# Side-chain requirements at a nanobody interface with mycobacterial TilS

The target is a TilS substrate binding domain protein from Mycobacterium, possibly a single domain of it: MREDTDLIDTIAARALTAAAAGSGLDTAALTALPGPVRRRVIRRWLLAGGATGLTDKQIRGVDALVTDWHGQGGVAVGSASRGQRLFAGRRDCVLSLRLEPVGKPI

The starting binder is a nanobody (VHH) of 123 residues: QVQLQESGGGLVQAGGSLRLSCAASGRTSSILAMGWFRQAPGKEREFVTAINWISGLTNYADSVKGRFTISRDNAKNTAYLQMNSLKPEDTAVYYCAGRRGTITTDPDEYDYWGQGTQVTVSS

Here is the predicted structure of the unmutated complex.
Amino acid sequence: MREDTDLIDTIAARALTAAAAGSGLDTAALTALPGPVRRRVIRRWLLAGGATGLTDKQIRGVDALVTDWHGQGGVAVGSASRGQRLFAGRRDCVLSLRLEPVGKPI
Amino acid sequence: QVQLQESGGGLVQAGGSLRLSCAASGRTSSILAMGWFRQAPGKEREFVTAINWISGLTNYADSVKGRFTISRDNAKNTAYLQMNSLKPEDTAVYYCAGRRGTITTDPDEYDYWGQGTQVTVSS
Repeated sequence: MREDTDLIDTIAARALTAAAAGSGLDTAALTALPGPVRRRVIRRWLLAGGATGLTDKQIRGVDALVTDWHGQGGVAVGSASRGQRLFAGRRDCVLSLRLEPVGKPI
Repeated sequence: QVQLQESGGGLVQAGGSLRLSCAASGRTSSILAMGWFRQAPGKEREFVTAINWISGLTNYADSVKGRFTISRDNAKNTAYLQMNSLKPEDTAVYYCAGRRGTITTDPDEYDYWGQGTQVTVSS
């Protein structure tokens, strides 16, 4: 189990670098990946951007911007920065992360 | 395989401003965070600020909050440090650093370093 997880994490780290498009990810490069690897790349990208409290639903939501794109809105994810959250979206063929102020945080 | 080059250092009077630049070249796609550290004579290198290259999240040392602003231009692979309201205690060699991971305040965790640029703040 740990050996297999380490291998997949290594593959995902290399795939993340290969899919980089500026600060975002090239969706064509992501589409070429097997689903489990692609979702690990997305998870790594979100964590690398400072996302916290990631859920499977959020990761699958971002994955749908790659695999089932029809112009839908992006996915809000938490961040370590108080008063702000991250928003994972798609424009053209690139996934991006941006900061959004949290209007009425908890 | 990543080269970092600082510019913009110099001599300035207390209360003045300087803007530092850090241009990255080479295999820059591996950089996920860029930051600034500084080292005054006889002191250890200390964290000043960093910016997450993916999201734009920032972290600042308490001593510079409200006076310094880090920003990025991803198209130019360049980070900037705007330093306002400078004080003599800001005098140091300022180093740009790049990391393949998220922001950290630990200089030992940074993978790439510039050569440093001197900032001198006179009273």

Both chains are numbered sequentially, without an antibody numbering scheme. The site on the target comprises helical residues, including W45, A48 and G49, the strand residues Q84, L86, L97 and L99, and loop residues such as G50, S79 and S81. The starting nanobody meets it through N52, I54, S55 and L57 of its CDR2 loop and T102 of CDR3.

All structures, and all verdicts on whether binding is strengthened, weakened or maintained, come from computation rather than measurement. Each round modifies the best design so far and is compared with it.

## CDR2 and the target's strands

Round 1 substitutes L to G at position 57, where the binder's leucine rests against target L99. Predicted affinity falls, and the starting design is retained. The variant cannot be placed reliably on the target, so its contacts are unknown. Glycine removes a hydrophobic side chain and makes the backbone more flexible, and either effect could account for the loss.

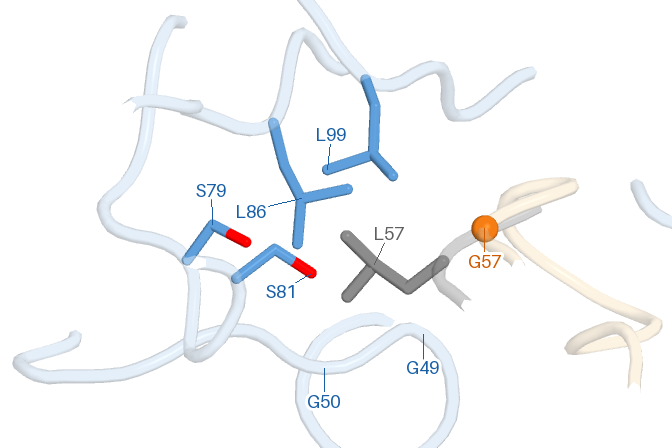
L to G at position 57, with the old side chain in gray, the new residue in orange and target residues, including L86 and L99, in blue. These views use one predicted model apiece and draw its polar contacts as dashes; some don't hold up in repeat predictions, and the text doesn't count them.

Round 2 changes S to N at position 55. The serine hydrogen-bonds to the backbone of target G49 and lies against both G49 and L97. The variant is expected to be a weaker binder and is set aside. No dependable binding mode emerges. Asparagine can also form hydrogen bonds, but its larger amide probably fits poorly where a short hydroxyl reaches the target's main chain.

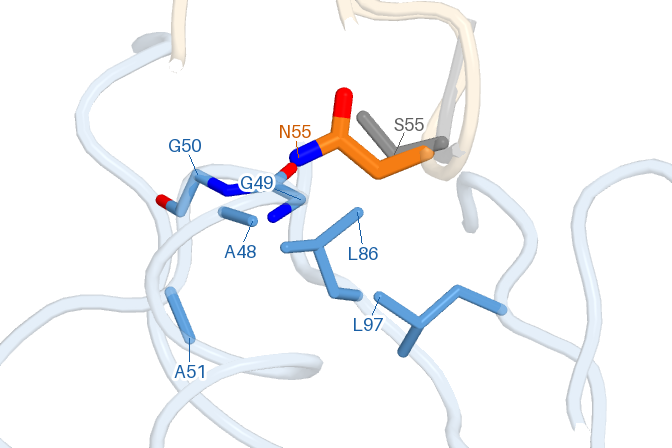
S to N at position 55, overlaid on the earlier pose near target G49, L86 and L97.

In round 3 the substitution is W to N at position 53, whose tryptophan only grazes target S23. Predicted affinity rises sharply, and N53 is carried forward. The asparagine makes equally little contact with S23, but the interface shifts around it. Binder S55 gains target L86, binder L57 exchanges target L99 for S79 and S81, and binder T102 leaves target A48. The contacts of position 53 itself do not explain the gain; removing a bulky, little-used ring may let the loop settle better.

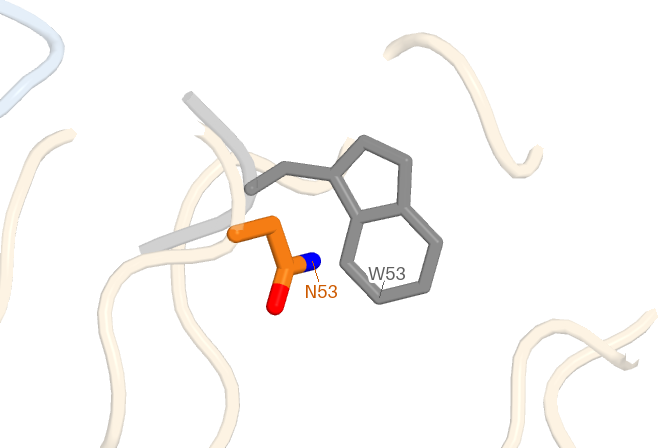
W to N at position 53, with no target residue close enough to be drawn.

## The flanking loops and the helix end

Round 4 combines L to N at position 57 with T to N at position 102. By now the leucine contacts target G50, S79, S81, Q84 and L86, while the threonine sits against G50. The modelled interface deteriorates severely, and neither substitution is kept. No trustworthy complex is obtained. An amide is plausibly a poor replacement for a broadly packed leucine, although the two substitutions cannot be judged separately.

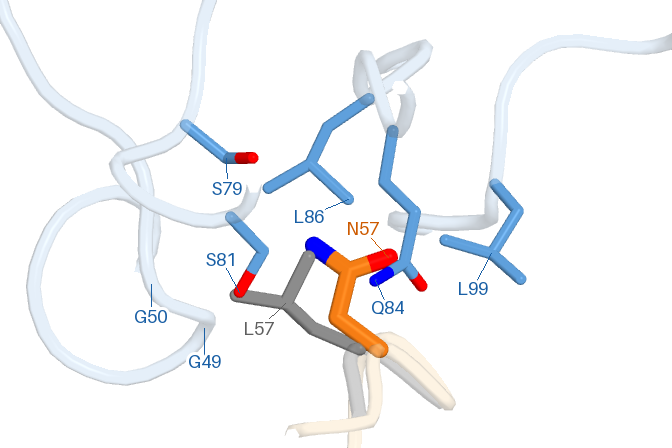
L to N at position 57, overlaid on the earlier pose among target G50, S79, S81, Q84 and L86.

Round 5 introduces L to Y at position 32 in CDR1, where the leucine makes only marginal contact with target A48. This design is predicted to bind more tightly and becomes the best design so far. The tyrosine packs against A48, suggesting that its longer, flat side chain spans a gap that leucine leaves open. Elsewhere, binder L57 regains target L99, while binder S55 loses target L86 and the backbone of binder T58 loses a hydrogen bond to target Q84.

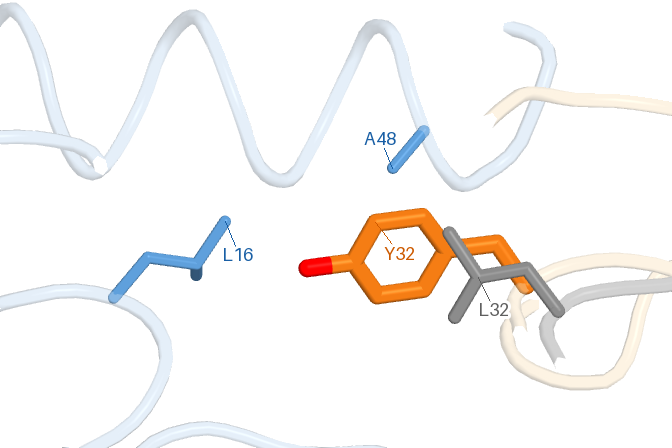
L to Y at position 32, beside target L16 and A48.

Round 6 tests S to T at position 55, replacing the serine that bonds to the target's G49 backbone and touches L97. The substitution is computed to be strongly unfavorable, so serine stays. The variant has no well-defined placement. Because threonine keeps the hydroxyl and adds only a methyl group, the result suggests that there is little room here, or that the loop cannot accept a branch so near its backbone.

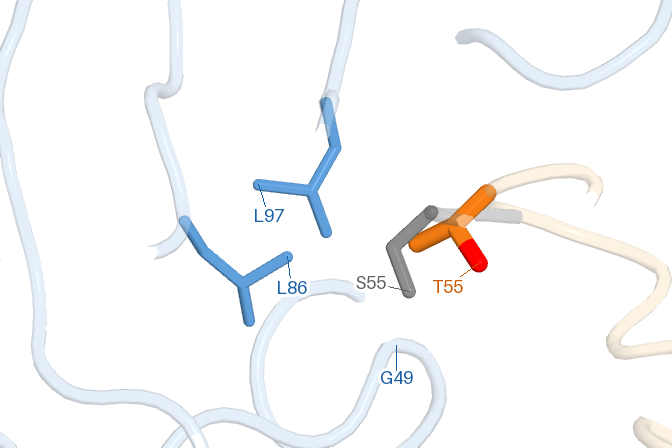
S to T at position 55, with target G49, L86 and L97.

Round 7 changes G to H at position 101, a CDR3 residue that just brushes target A48. Predicted affinity is essentially unchanged, and glycine is retained. The histidine finds no consistent partner on the target. Its ring probably points toward solvent, where added bulk neither clashes nor contributes.

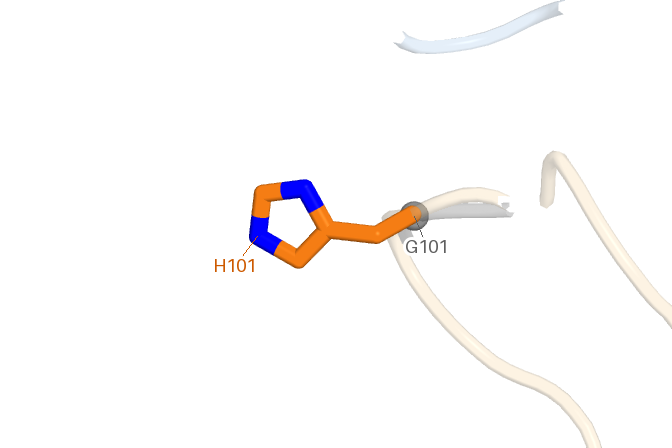
G to H at position 101, with no target residue within drawing range.

## The hydrophobic patch at target W45 and L97

Round 8 substitutes I to L at position 54, where isoleucine nestles against target W45, A48, G49 and L97. The modelled interface holds about level, and the best design so far keeps isoleucine. Leucine preserves the contacts with A48 and G49 and reaches S23 in place of W45 and L97. An equally large hydrocarbon apparently makes a comparable fit with somewhat different neighbors.

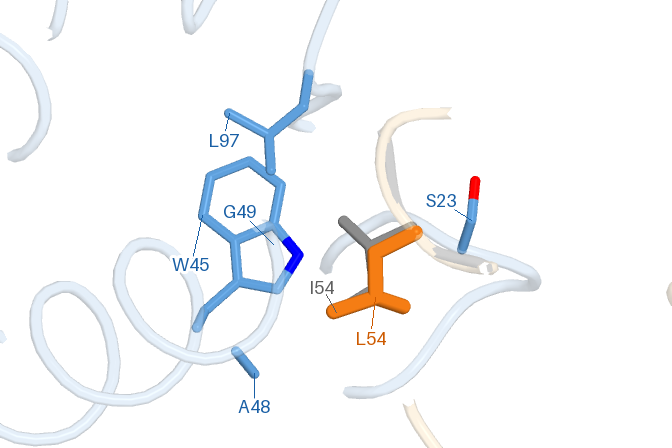
I to L at position 54, among target S23, W45, A48, G49 and L97.

Round 9 alters the same isoleucine on the same patch, this time I to N at position 54. The variant is predicted to bind far more weakly and is discarded. Its position on the target is unresolved. Asparagine resembles leucine in shape, so polarity is the likely problem: burying an amide strips away its water, and a largely nonpolar surface offers little in return.

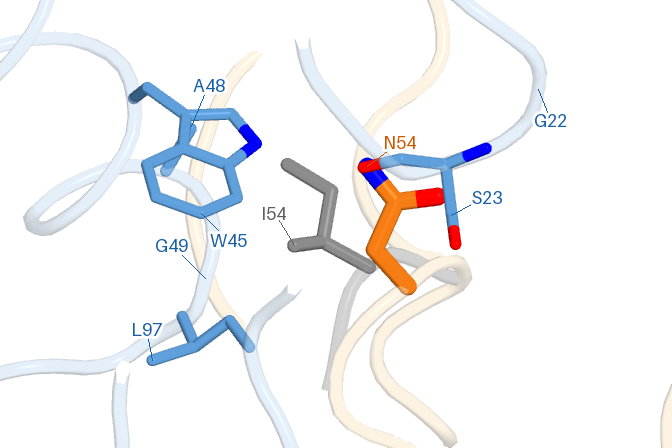
I to N at position 54, overlaid on the earlier pose near target W45, A48, G49 and L97.

In round 10, I to T at position 54 again replaces the side chain that touches target W45 and L97. Predicted affinity falls steeply, and isoleucine remains. No credible bound arrangement is found. Threonine branches at the same carbon as isoleucine but is smaller and polar, which implies that branching cannot stand in for hydrophobic bulk.

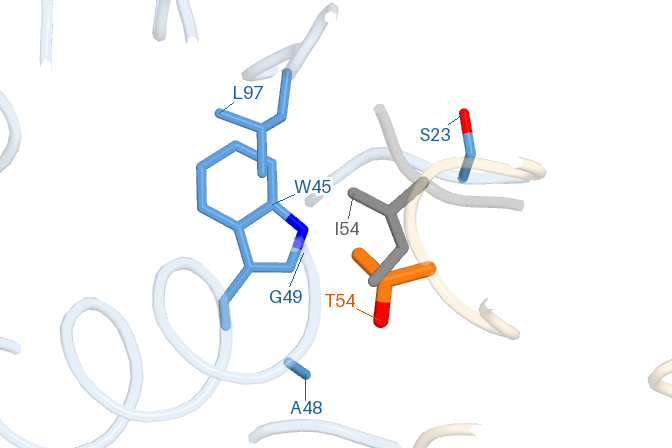
I to T at position 54, with target S23, W45, A48, G49 and L97.

Round 11 pairs I to M at position 54 with S to Q at position 55. Both original residues contact target G49 and L97, and the serine supplies a hydrogen bond. The double variant is expected to be a much weaker binder and is not adopted. Its contacts cannot be assigned with confidence. Given the earlier results at position 55, glutamine alone could explain the loss, which leaves the suitability of methionine open.

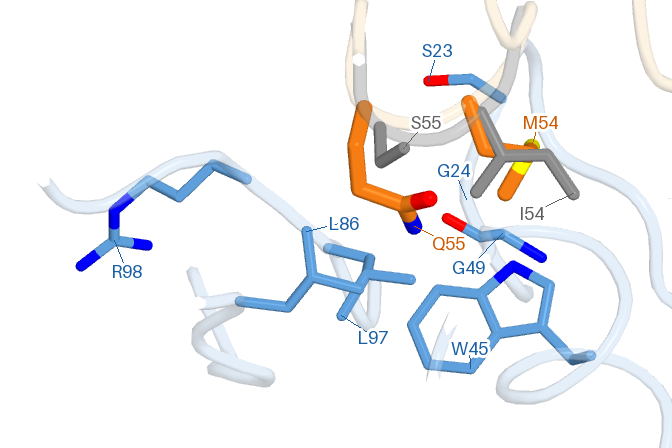
I to M at position 54 and S to Q at position 55, overlaid on the earlier pose near target W45, G49, L86 and L97.

## The rim at target G50 and T17

Round 12 changes T to I at position 102, where the CDR3 threonine leans on target G50. The substitution is computed to be highly unfavorable, and threonine is kept. The model yields no reliable complex to explain this. One possibility is that the exposed backbone around a glycine suits a partner with some polarity better than a branched hydrocarbon.

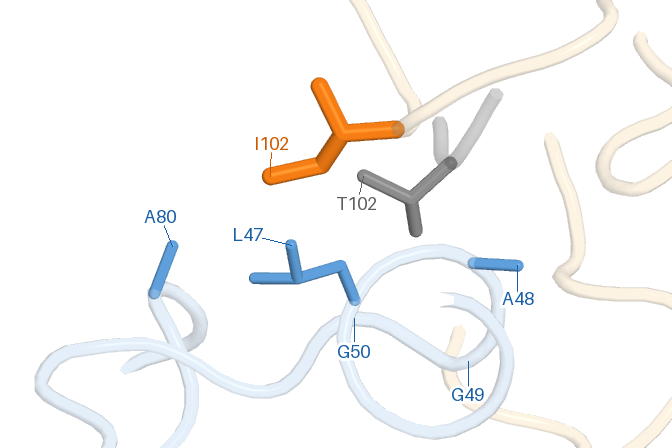
T to I at position 102, overlaid on the earlier pose beside target L47, A48, G49 and G50.

Round 13 introduces S to R at position 29 in CDR1, whose serine scarcely reaches target T17. Predicted affinity stays about the same, so the substitution is not carried forward. Arginine does pack against T17 and hydrogen-bond to its backbone. The cost of ordering and partly desolvating a long, charged side chain may cancel the value of these peripheral contacts.

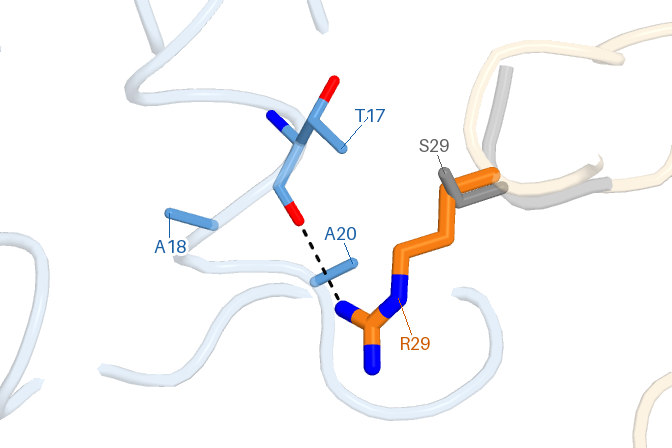
S to R at position 29, near target T17, A18 and A20.

## The target backbone from A48 to G50

Round 14 substitutes N to D at position 52. The asparagine hydrogen-bonds to the backbone of target A48 and lies against G49. The modelled interface deteriorates markedly, and asparagine stays. The variant adopts no convincing pose, but chemistry suggests a cause. Free carbonyls at the end of a helix need hydrogen-bond donors, and aspartate replaces the donating amide with a negative charge that they would repel.

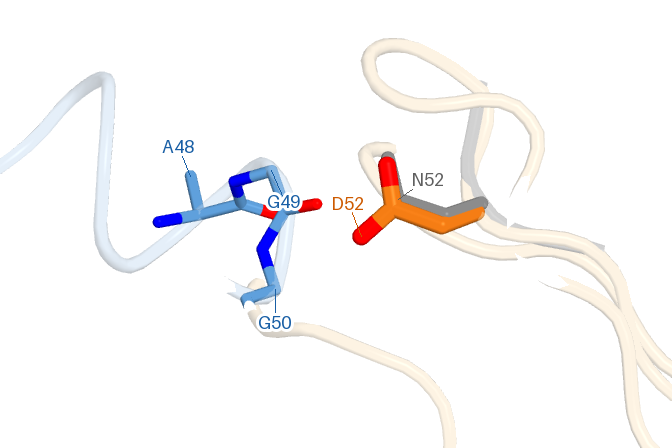
N to D at position 52, overlaid on the earlier pose with target A48, G49 and G50.

Round 15 tests S to L at position 55, where serine contacts target L97 and bonds to the G49 backbone. Binding is predicted to be much weaker, and the best design so far stands. No secure placement results. Although leucine might seem a match for the nonpolar L97, it gives up the hydrogen bond and probably crowds the helix end.

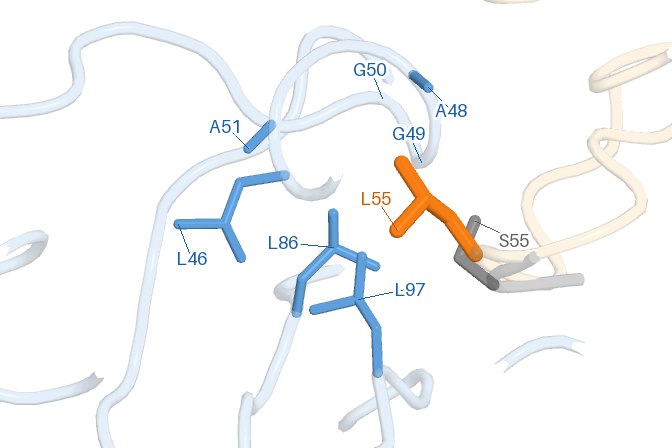
S to L at position 55, overlaid on the earlier pose near target G49, G50, L86 and L97.

Round 16 combines I to T at position 31 with T to H at position 102. The isoleucine has no persistent target contact, whereas the threonine rests on target G50. Predicted affinity rises, and both substitutions are carried forward. T31 likewise lacks a steady partner, and H102 still packs against G50, so the contacts do not reveal the source of the gain. A flat, polar imidazole may lie well on the glycine backbone, or threonine may suit CDR1 better, but neither substitution is tested alone.

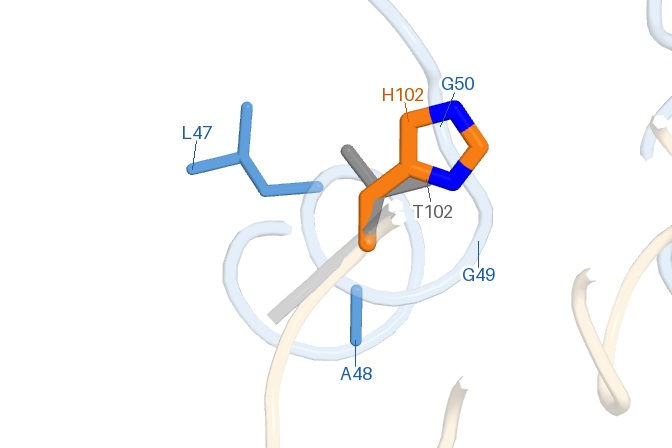
T to H at position 102, beside target L47, A48, G49 and G50.

Round 17 applies S to R at position 55 to this updated design, in which serine still bonds to target G49 and touches L97. The variant is expected to be a far weaker binder and is dropped. Its bound geometry is uncertain. Arginine is a good hydrogen-bond donor, but its donor groups sit at the end of a long chain that probably cannot fit this close approach.

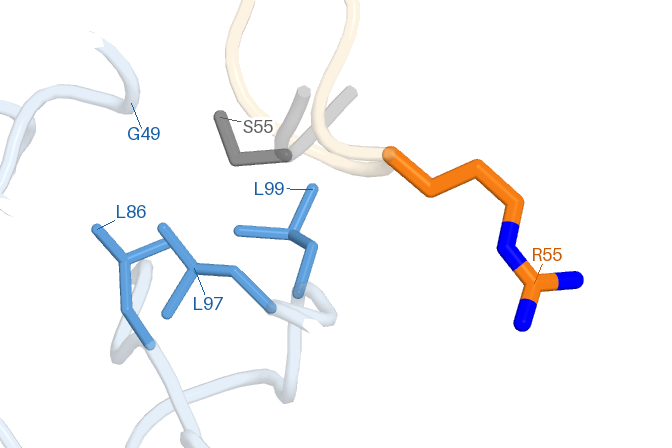
S to R at position 55, overlaid on the earlier pose with target G49, L86, L97 and L99.

Round 18 repeats S to L at position 55, now alongside T31 and H102, with the serine making the same contacts to target G49 and L97. Predicted affinity again falls sharply, and serine is retained. Once more no reliable complex forms in the model, suggesting that the constraint is local and that the changes in the other loops do not relieve it.

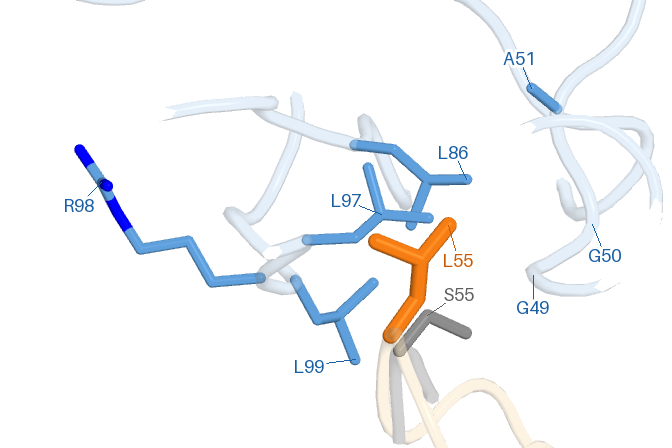
S to L at position 55, overlaid on the earlier pose among target G49, L86, L97, R98 and L99.

## The interface as a whole

The best design overall is that of round 16: QVQLQESGGGLVQAGGSLRLSCAASGRTSSTYAMGWFRQAPGKEREFVTAINNISGLTNYADSVKGRFTISRDNAKNTAYLQMNSLKPEDTAVYYCAGRRGHITTDPDEYDYWGQGTQVTVSS

It carries I to T at position 31, L to Y at position 32, W to N at position 53 and T to H at position 102. It is predicted to bind far more tightly than the starting nanobody, although confidence in its modelled interface is only moderate.

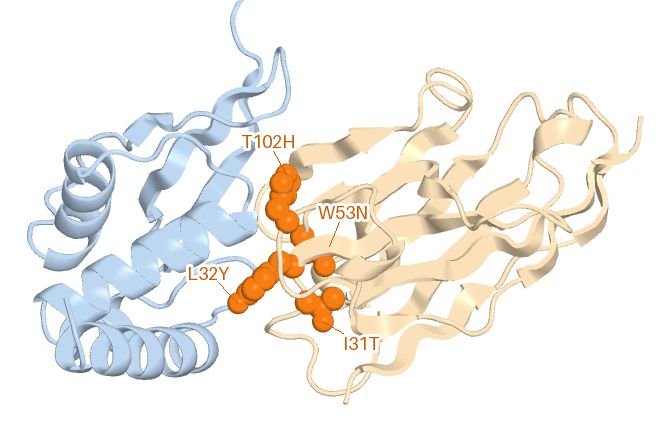
The final complex, with the target in pale blue, the binder in pale orange and the side chains that differ from the start as orange spheres.

The predictions favor a binder whose CDR2 fits closely around the helix end at target A48 and G49. Binder position 52 calls for a neutral hydrogen-bond donor, asparagine, and position 55 for serine, which outperforms every replacement tried. Beside these polar anchors, they favor an aliphatic side chain at position 54, either isoleucine or leucine, and a leucine at position 57 to cover target G50, Q84, L86 and L99.

Around this core, the predictions favor asparagine over tryptophan at position 53, tyrosine at position 32 against target A48, and histidine at position 102 against G50, the last supported only together with T31. Larger residues tried at positions 29 and 101 bring no computed benefit. The changes to avoid are a negative charge at 52, small polar residues at 54, added bulk at 55, removal of the side chain at 57 and isoleucine at 102.